Client: My target is the protein with UniProt accession Q0ATU2: MLDKKARIRTSREYRNVFEKGKRLSGRFLIIYYVENALDNNRFGFITNKKIGMAVIRNRIKRQLRAIVREYQGQVKNKHDIVLVARAGIGKSSFEGMEKDYIAIMKKAGLFARNANKID

My starting antibody Fv, with heavy (HC) and light (LC) chains each numbered sequentially, is: VH: EVQLVESGGGLVQPGGSLRLSCAASGFTVSDNYMNWVRQAPGKGLEWVSIIYRRGSTDYASWAKGRFTISRDNSKNTLYLQMNSLRAEDTAVYYCAREYDSWEYYFDYWGQGTLVTVSS VL: AYDMTQSPSTLSASVGDRVTITCQASQSIDSWLAWYQQKPGKAPKLLIHKASSLESGVPSRFKGSGSGTEFTLTISSLQPDDFATYYCQQYDSYSGEAYTFGGGTKVEIK

In silico complex, binder last:
């Protein structure tokens, strides 16, 4: 589980990312990201009802948090990053989601120099 | 030297089953994203399935439920189990290694094994 | 899903000719495109990745270019070894289909 300081918590914080951030789409995910004024990164997660029932949405959120936690040490600091699950994500394996996350984060330039060693 | 050698192709009747093998050398199968790609005679290339580093799998929609990708890490070998075969499954089947964890192109291919589905 | 359209499907050319093959994506794939060469009875061989980056050992007469939706593979002076079928493949994670190939372009001797 991500540390409380590494979470986007308020509606205002989410709105700032959506309104001022850049957007990139992947196969299963969309990311929005913007520089923040902190020394650390913060992550937010959105799953809407079109993805499925609450049990499915909660599973996907848990999986995405696990993925983000796995790679958080390789993410460039001072960014607020919101992951939005696309409707088809429920059909992806965990490693498919993970690969999509790595691909989007590399394309966004958000991984540090050693990002190519990410498994 | 990286090598991939497919085997197990042949003539099979519609509704039949066949298991393809891909013996790998020069690298470790479980450290890479391994794929099956097929090519019908005189046609283009079509992705079939992926097995991820930790053993999760994903399939083309038309292969789901009929084909199963797997591996045996002790033999450094990739497999494709094909069930309920149809005439349109007639193709050369290649195993292919994906270049990098975040880039989805194939740097090494086997020579392929022909599957013919015919009465 | 992203469609990849290659043209022409077949091209007749002579040794020494300049050959151009086009690949078109239905939506922007930025520069996330690979080119493969396949000779009869052989596996595909990677020529170019990221639209224009030539693989080690591939002759300099091969050149990839383009971005967005339109890409070309150019062979500046066709050699006997270049009579083959060429495939493009998009690998943009935005496509929804990570492994979409074009239909191929067969380059034949005139």
């Amino acid at each position: 589980m991500l540390d409380k300081k590494a979470r986007i918590r308020t509606s205002r914080e989410y709105r700032n990312v959506f309104e001022k951030g850049k957007r990139l789409s992947g196969r299963f995910l969309i990311i929005y990201y913007v520089e923040n004024a902190l020394d650390n990164n913060r992550f937010g997660f959105i799953t809407n009802k079109k993805i499925g029932m609450a049990v499915i949405r909660n599973r996907i959120k848990r999986q995405l948090r696990a993925i983000v936690r796995e790679y958080q040490g390789q993410v460039k600091n001072k960014h607020d990053i919101v992951l939005v699950a696309r409707a088809g994500i429920g059909k992806s394996s965990f490693e498919g989601m993970e690969k999509d996350y790595i691909a989007i984060m590399k394309k966004a330039g958000l991984f540090a120099r050693n990002a190519n060693k990410i498994d | 030297e990286v090598q991939l050698v497919e085997s197990g192709g042949g003539l099979v009747q519609p509704g039949g089953s066949l298991r393809l093998s891909c013996a790998a050398s020069g690298f470790t199968v479980s450290d890479n994203y391994m794929n099956w790609v097929r090519q019908a005679p005189g046609k283009g290339l079509e992705w079939v399935s992926i097995i991820y580093r930790r053993g999760s799998t994903d399939y083309a929609s038309w292969a789901k439920g009929r084909f199963t990708i797997s591996r045996d890490n002790s033999k450094n070998t990739l497999y494709l189990q094909m069930n309920s075969l149809r005439a349109e499954d007639t193709a050369v089947y290649y195993c292919a290694r994906e270049y990098d964890s975040w880039e989805y192109y194939f740097d090494y291919w086997g020579q392929g094994t022909l599957v013919t589905v015919s009465s | 899903a992203y469609d990849m359209t290659q043209s022409p499907s077949t091209l007749s050319a002579s040794v020494g000719d300049r050959v151009t093959i086009t690949c078109q994506a239905s939506q922007s794939i930025d520069s996330w495109l690979a080119w493969y060469q396949q000779k009869p009875g052989k596996a595909p061989k990677l020529l170019i990745h990221k639209a224009s980056s030539l693989e080690s050992g591939v002759p300099s007469r091969f050149k990839g270019s383009g971005s967005g939706t339109e890409f070309t593979l150019t062979i500046s002076s066709l050699q006997p070894d270049d009579f083959a079928t060429y495939y493009c493949q998009q690998y943009d994670s935005y496509s929804g289909e990570a492994y979409t190939f074009g239909g191929g372009t067969k380059v034949e001797i005139k």

What is the site like?

Consultant: It spans target helices bearing E95, K99, I102, K106 and K107, a strand bearing S25, and loops bearing R27 and R86. Every structure and binding effect here is a computational prediction, not a measurement.

Client: What do LC W32->D and D92->E do?

Consultant: Predicted binding is unchanged and still poor, so the starting design stays. Neither version has a reliable placement on the target, leaving no contacts to interpret.

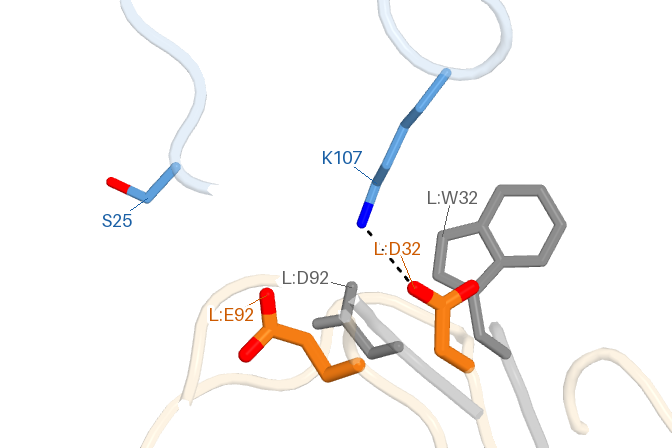
LC W32->D and D92->E near target S25 and K107, with old side chains gray, new ones orange and target residues blue. These views use one predicted model apiece and draw its polar contacts as dashes; the text follows the consensus of the predictions, so the two can differ.

Client: And HC D31->N with D100->G?

Consultant: A predicted gain makes this the best design so far. The antibody now adopts a defined position, though neither new residue steadily touches the target, so their contacts don't explain why.

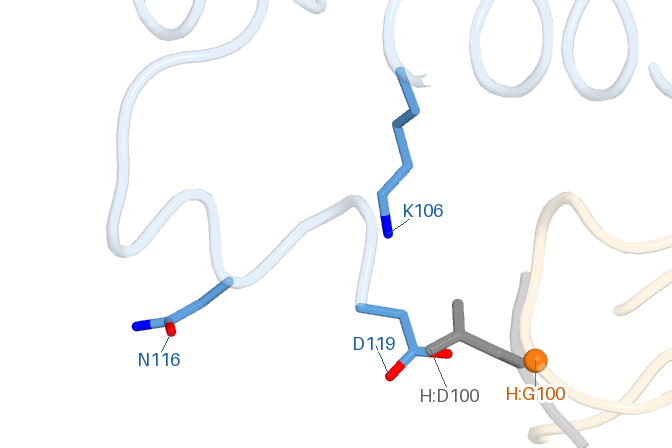
HC D100->G near target K106, N116 and D119.

Client: What about HC N31->D with LC K50->A?

Consultant: Predicted binding is reduced, and the pair is dropped. Neither old residue makes a steady contact and the variant cannot be placed reliably, so the cause is unclear.

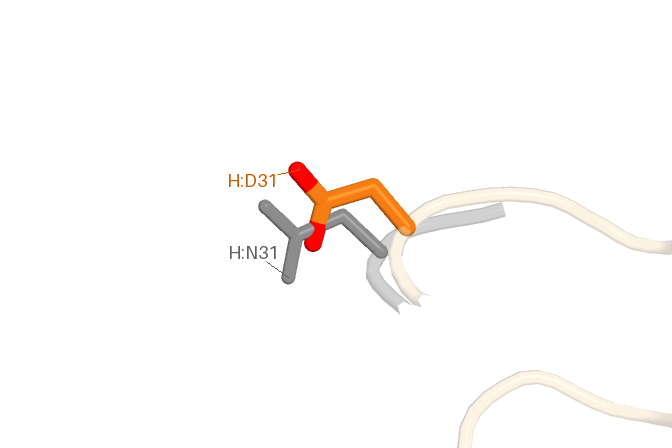
HC N31->D, with no target residue close enough to draw.

Client: HC E103->W with LC S93->E?

Consultant: These are predicted to be damaging here and are set aside. The old residues only graze target K99 and R27, respectively, and the variant's placement is too uncertain to explain the loss.

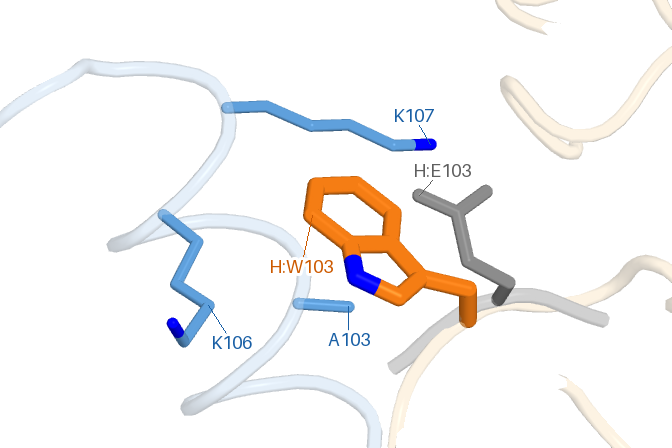
HC E103->W near target A103, K106 and K107.

Client: How do HC N31->D and Y33->D fare?

Consultant: Predicted binding is about unchanged, and neither is kept. However, the HC Y33 ring that rests against target K99 is gone and the placement becomes uncertain, so this hardly shows the ring is dispensable.

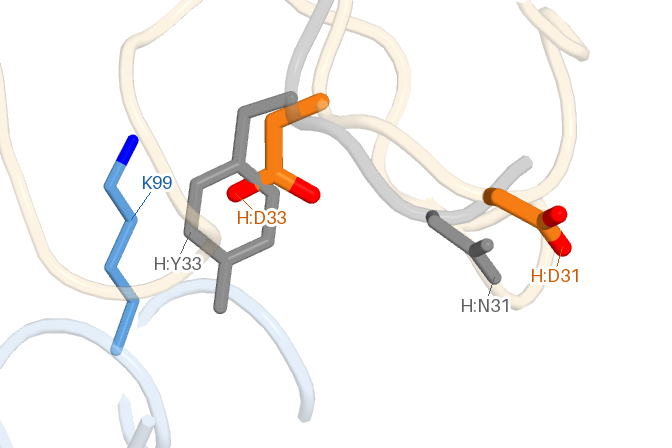
HC Y33->D and N31->D, shown with target K99.

Client: And HC N31->D with I50->V?

Consultant: They are predicted to be tolerated but aren't carried forward. Neither position steadily engages the target before or after, and new contacts elsewhere bring no net benefit.

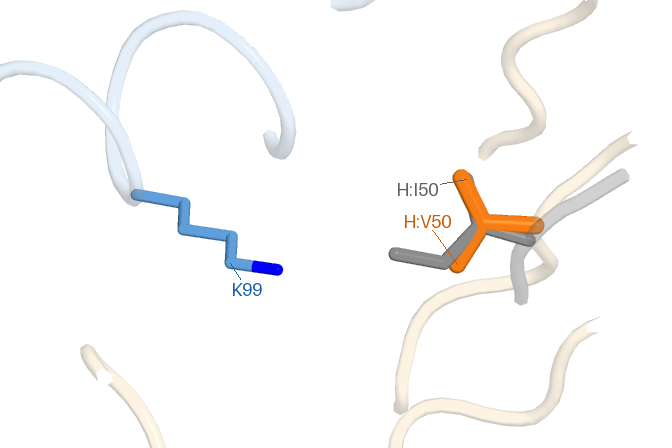
HC I50->V near target K99.

Client: What about HC W102->Y with LC Y94->Q?

Consultant: Predicted binding is improved, and both are kept. The HC tryptophan lies against target I102, A103 and K106, whereas the smaller tyrosine meets K99, I102 and I118. LC Q94 trades packing against target R86 for a backbone hydrogen bond to it, and touches target S25. Either replacement could be responsible.

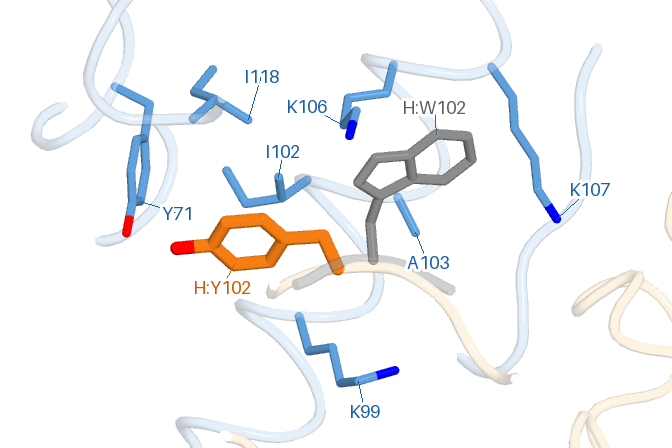
HC W102->Y among target residues including K99, I102, K106 and I118.

Client: LC W32->E alone?

Consultant: It is predicted to be tolerated, without benefit, so tryptophan stays. The ring lies against target K107, which glutamate only brushes despite its opposite charge. Contacts gained and lost elsewhere may balance out.

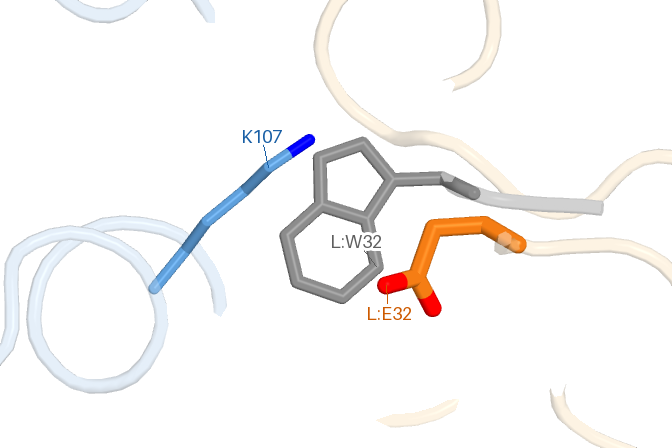
LC W32->E beside target K107.

Client: What of HC D58->E with LC S93->D and Q94->Y?

Consultant: That is a large predicted loss, and none is kept. The old residues hydrogen-bond to target S93, R27 and R86, respectively, while the variant has no dependable placement. Disturbing those bonds may matter, but no single replacement can be blamed.

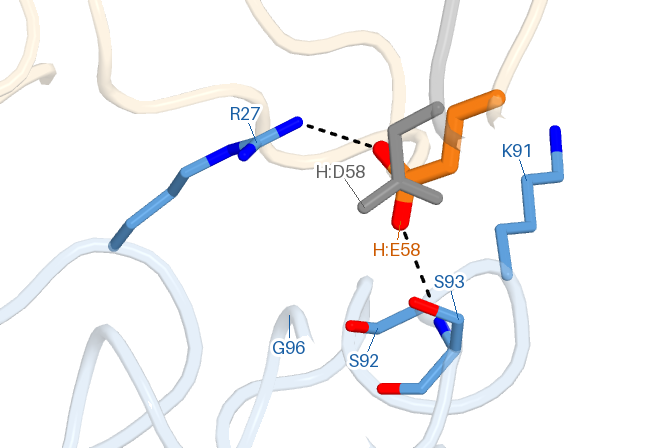
HC D58->E near target residues including R27, S93 and G96.

Client: And HC E103->W with LC S93->E on the current design?

Consultant: This time the pair is predicted to be advantageous and is kept. HC W103 gives up glutamate's salt bridge to target K106 and lies against target K99 and I102, whose hydrocarbon portions suit a broad ring. LC E93 loses serine's backbone hydrogen bond to target R27, but packs there and forms a salt bridge with target K107. Since this pair was damaging earlier, its predicted effect apparently depends on the intervening replacements at HC 102 and LC 94.

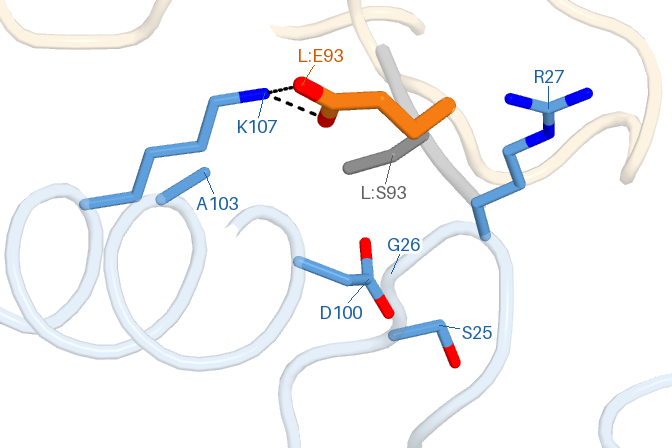
LC S93->E near target residues including G26, R27 and K107.

Client: HC N31->D, S101->E and W103->N?

Consultant: Predicted binding is probably reduced, so they are left out. HC 31 still has no steady contact, and HC E101 swaps a backbone hydrogen bond to target K106 for a salt bridge. The small HC N103 scarcely reaches target K99 and leaves I102, so lost packing may outweigh the new charge pair.

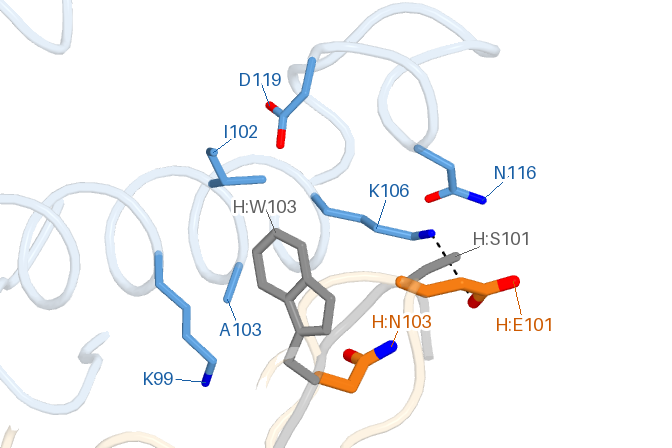
HC W103->N and S101->E near target residues including K99, I102, K106 and N116.

Client: How about HC Y102->W with LC E93->D and E97->D?

Consultant: A predicted loss leaves the best design so far in place. The shorter LC D93 loses the salt bridge to target K107 and, like LC D97, only skims target R27. HC W102 keeps packing against target K107 but not K106. Reduced reach at LC 93 is one plausible cause.

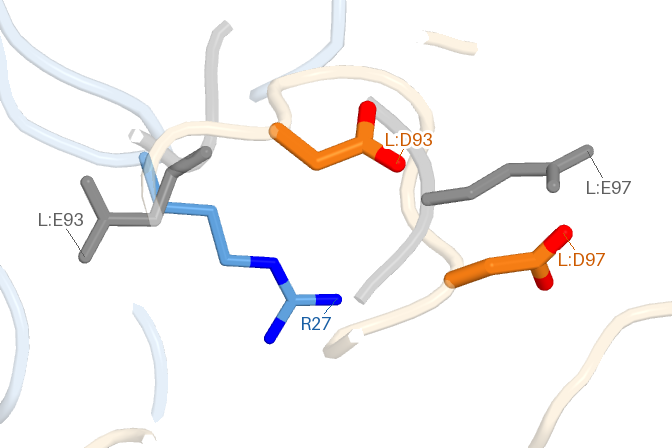
LC E93->D and E97->D near target R27, with the old binder laid onto the new pose.

Client: What does LC Y91->W do?

Consultant: It is predicted to be advantageous and is carried forward. Tyrosine's backbone hydrogen bond to target K107 gives way to packing against target G26, R27 and R86, where a larger ring may suit the flat arginine groups. The antibody also shifts: HC Y104 meets target R27 and D100, HC R54 pairs with target E70 instead of E95, and HC D58 leaves target S93. The benefit may come partly from this rearrangement.

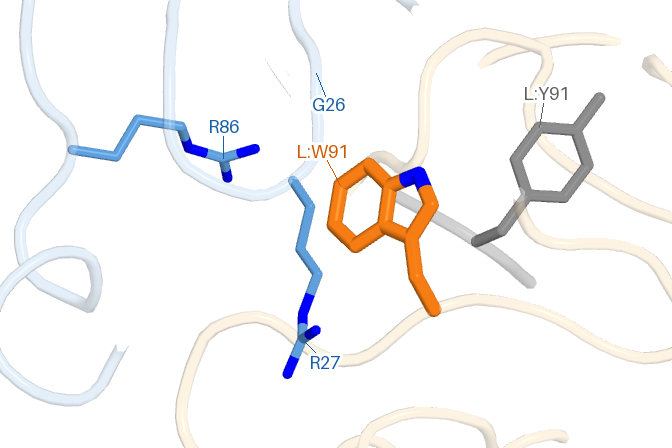
LC Y91->W near target G26, R27 and R86, with the old binder laid onto the new pose.

Client: And HC Y102->W with LC K50->D?

Consultant: Predicted binding is improved, and both stay. Neither ring at HC 102 now makes steady contact. LC D50 replaces an unengaged positive charge with an acid that pairs with target K107, the likelier explanation, though no variant isolates it.

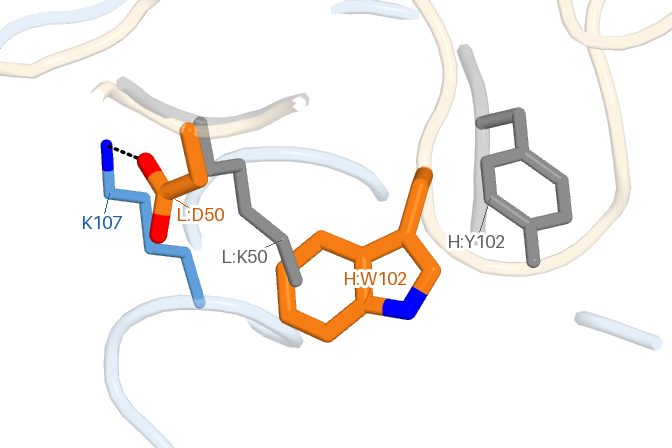
HC Y102->W and LC K50->D, shown with target K107.

Client: What about HC D58->E, S61->D and Y99->G?

Consultant: They give a slight predicted gain and are kept. The longer HC E58 forms a salt bridge with target R27 that aspartate lacks, which may help. HC 99 and framework position 61 make no steady contact either way. Meanwhile, LC E93 gains packing against target R27 but loses some contact with A87 and G88.

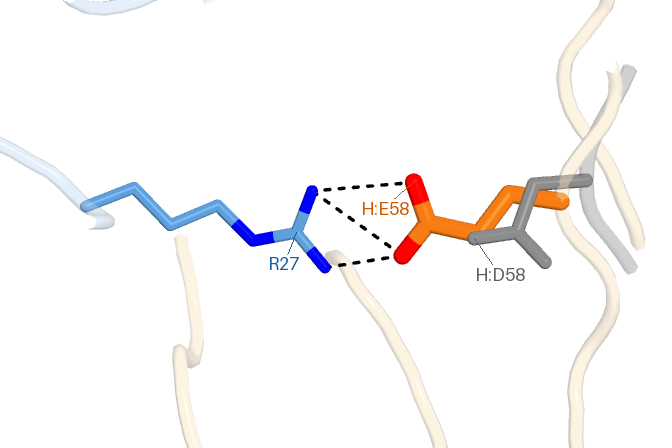
HC D58->E beside target R27.

Client: Which design is best overall?

Consultant: That latest variant, with a confidently modelled interface and predicted binding greatly improved over the start: VH: EVQLVESGGGLVQPGGSLRLSCAASGFTVSNNYMNWVRQAPGKGLEWVSIIYRRGSTEYADWAKGRFTISRDNSKNTLYLQMNSLRAEDTAVYYCAREGGSWWYYFDYWGQGTLVTVSS VL: AYDMTQSPSTLSASVGDRVTITCQASQSIDSWLAWYQQKPGKAPKLLIHDASSLESGVPSRFKGSGSGTEFTLTISSLQPDDFATYYCQQWDEQSGEAYTFGGGTKVEIK

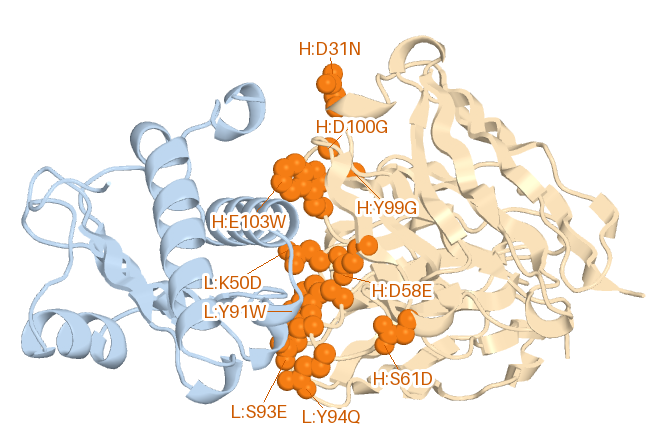
The whole final complex, with the target pale blue, the binder pale orange and side chains that differ from the start as orange spheres.

Client: So what does this target want from a binder?

Consultant: The predictions favor aromatic rings along its long side chains and hydrophobic helix surface. HC Y33, Y52, W103 and Y104 gather around target K99, with HC W103 also covering target I102. LC W91 lies against target R27 and R86, and LC W32 against target A103, I104 and K107.

They also favor acids that reach a basic partner: HC E58 to target R27, HC E98 to target K99, LC D50 to target K107 and LC E93 to target R86. The target's acidic E70 and E98 take a positive partner, HC R54.

They caution against shrinking HC W103 or putting aspartate at LC 93, though both warnings come from combined replacements and the first is tentative. Nor do they reward adding acids indiscriminately: geometry appears to matter, and the same replacements can give a predicted loss in one background and a gain in another.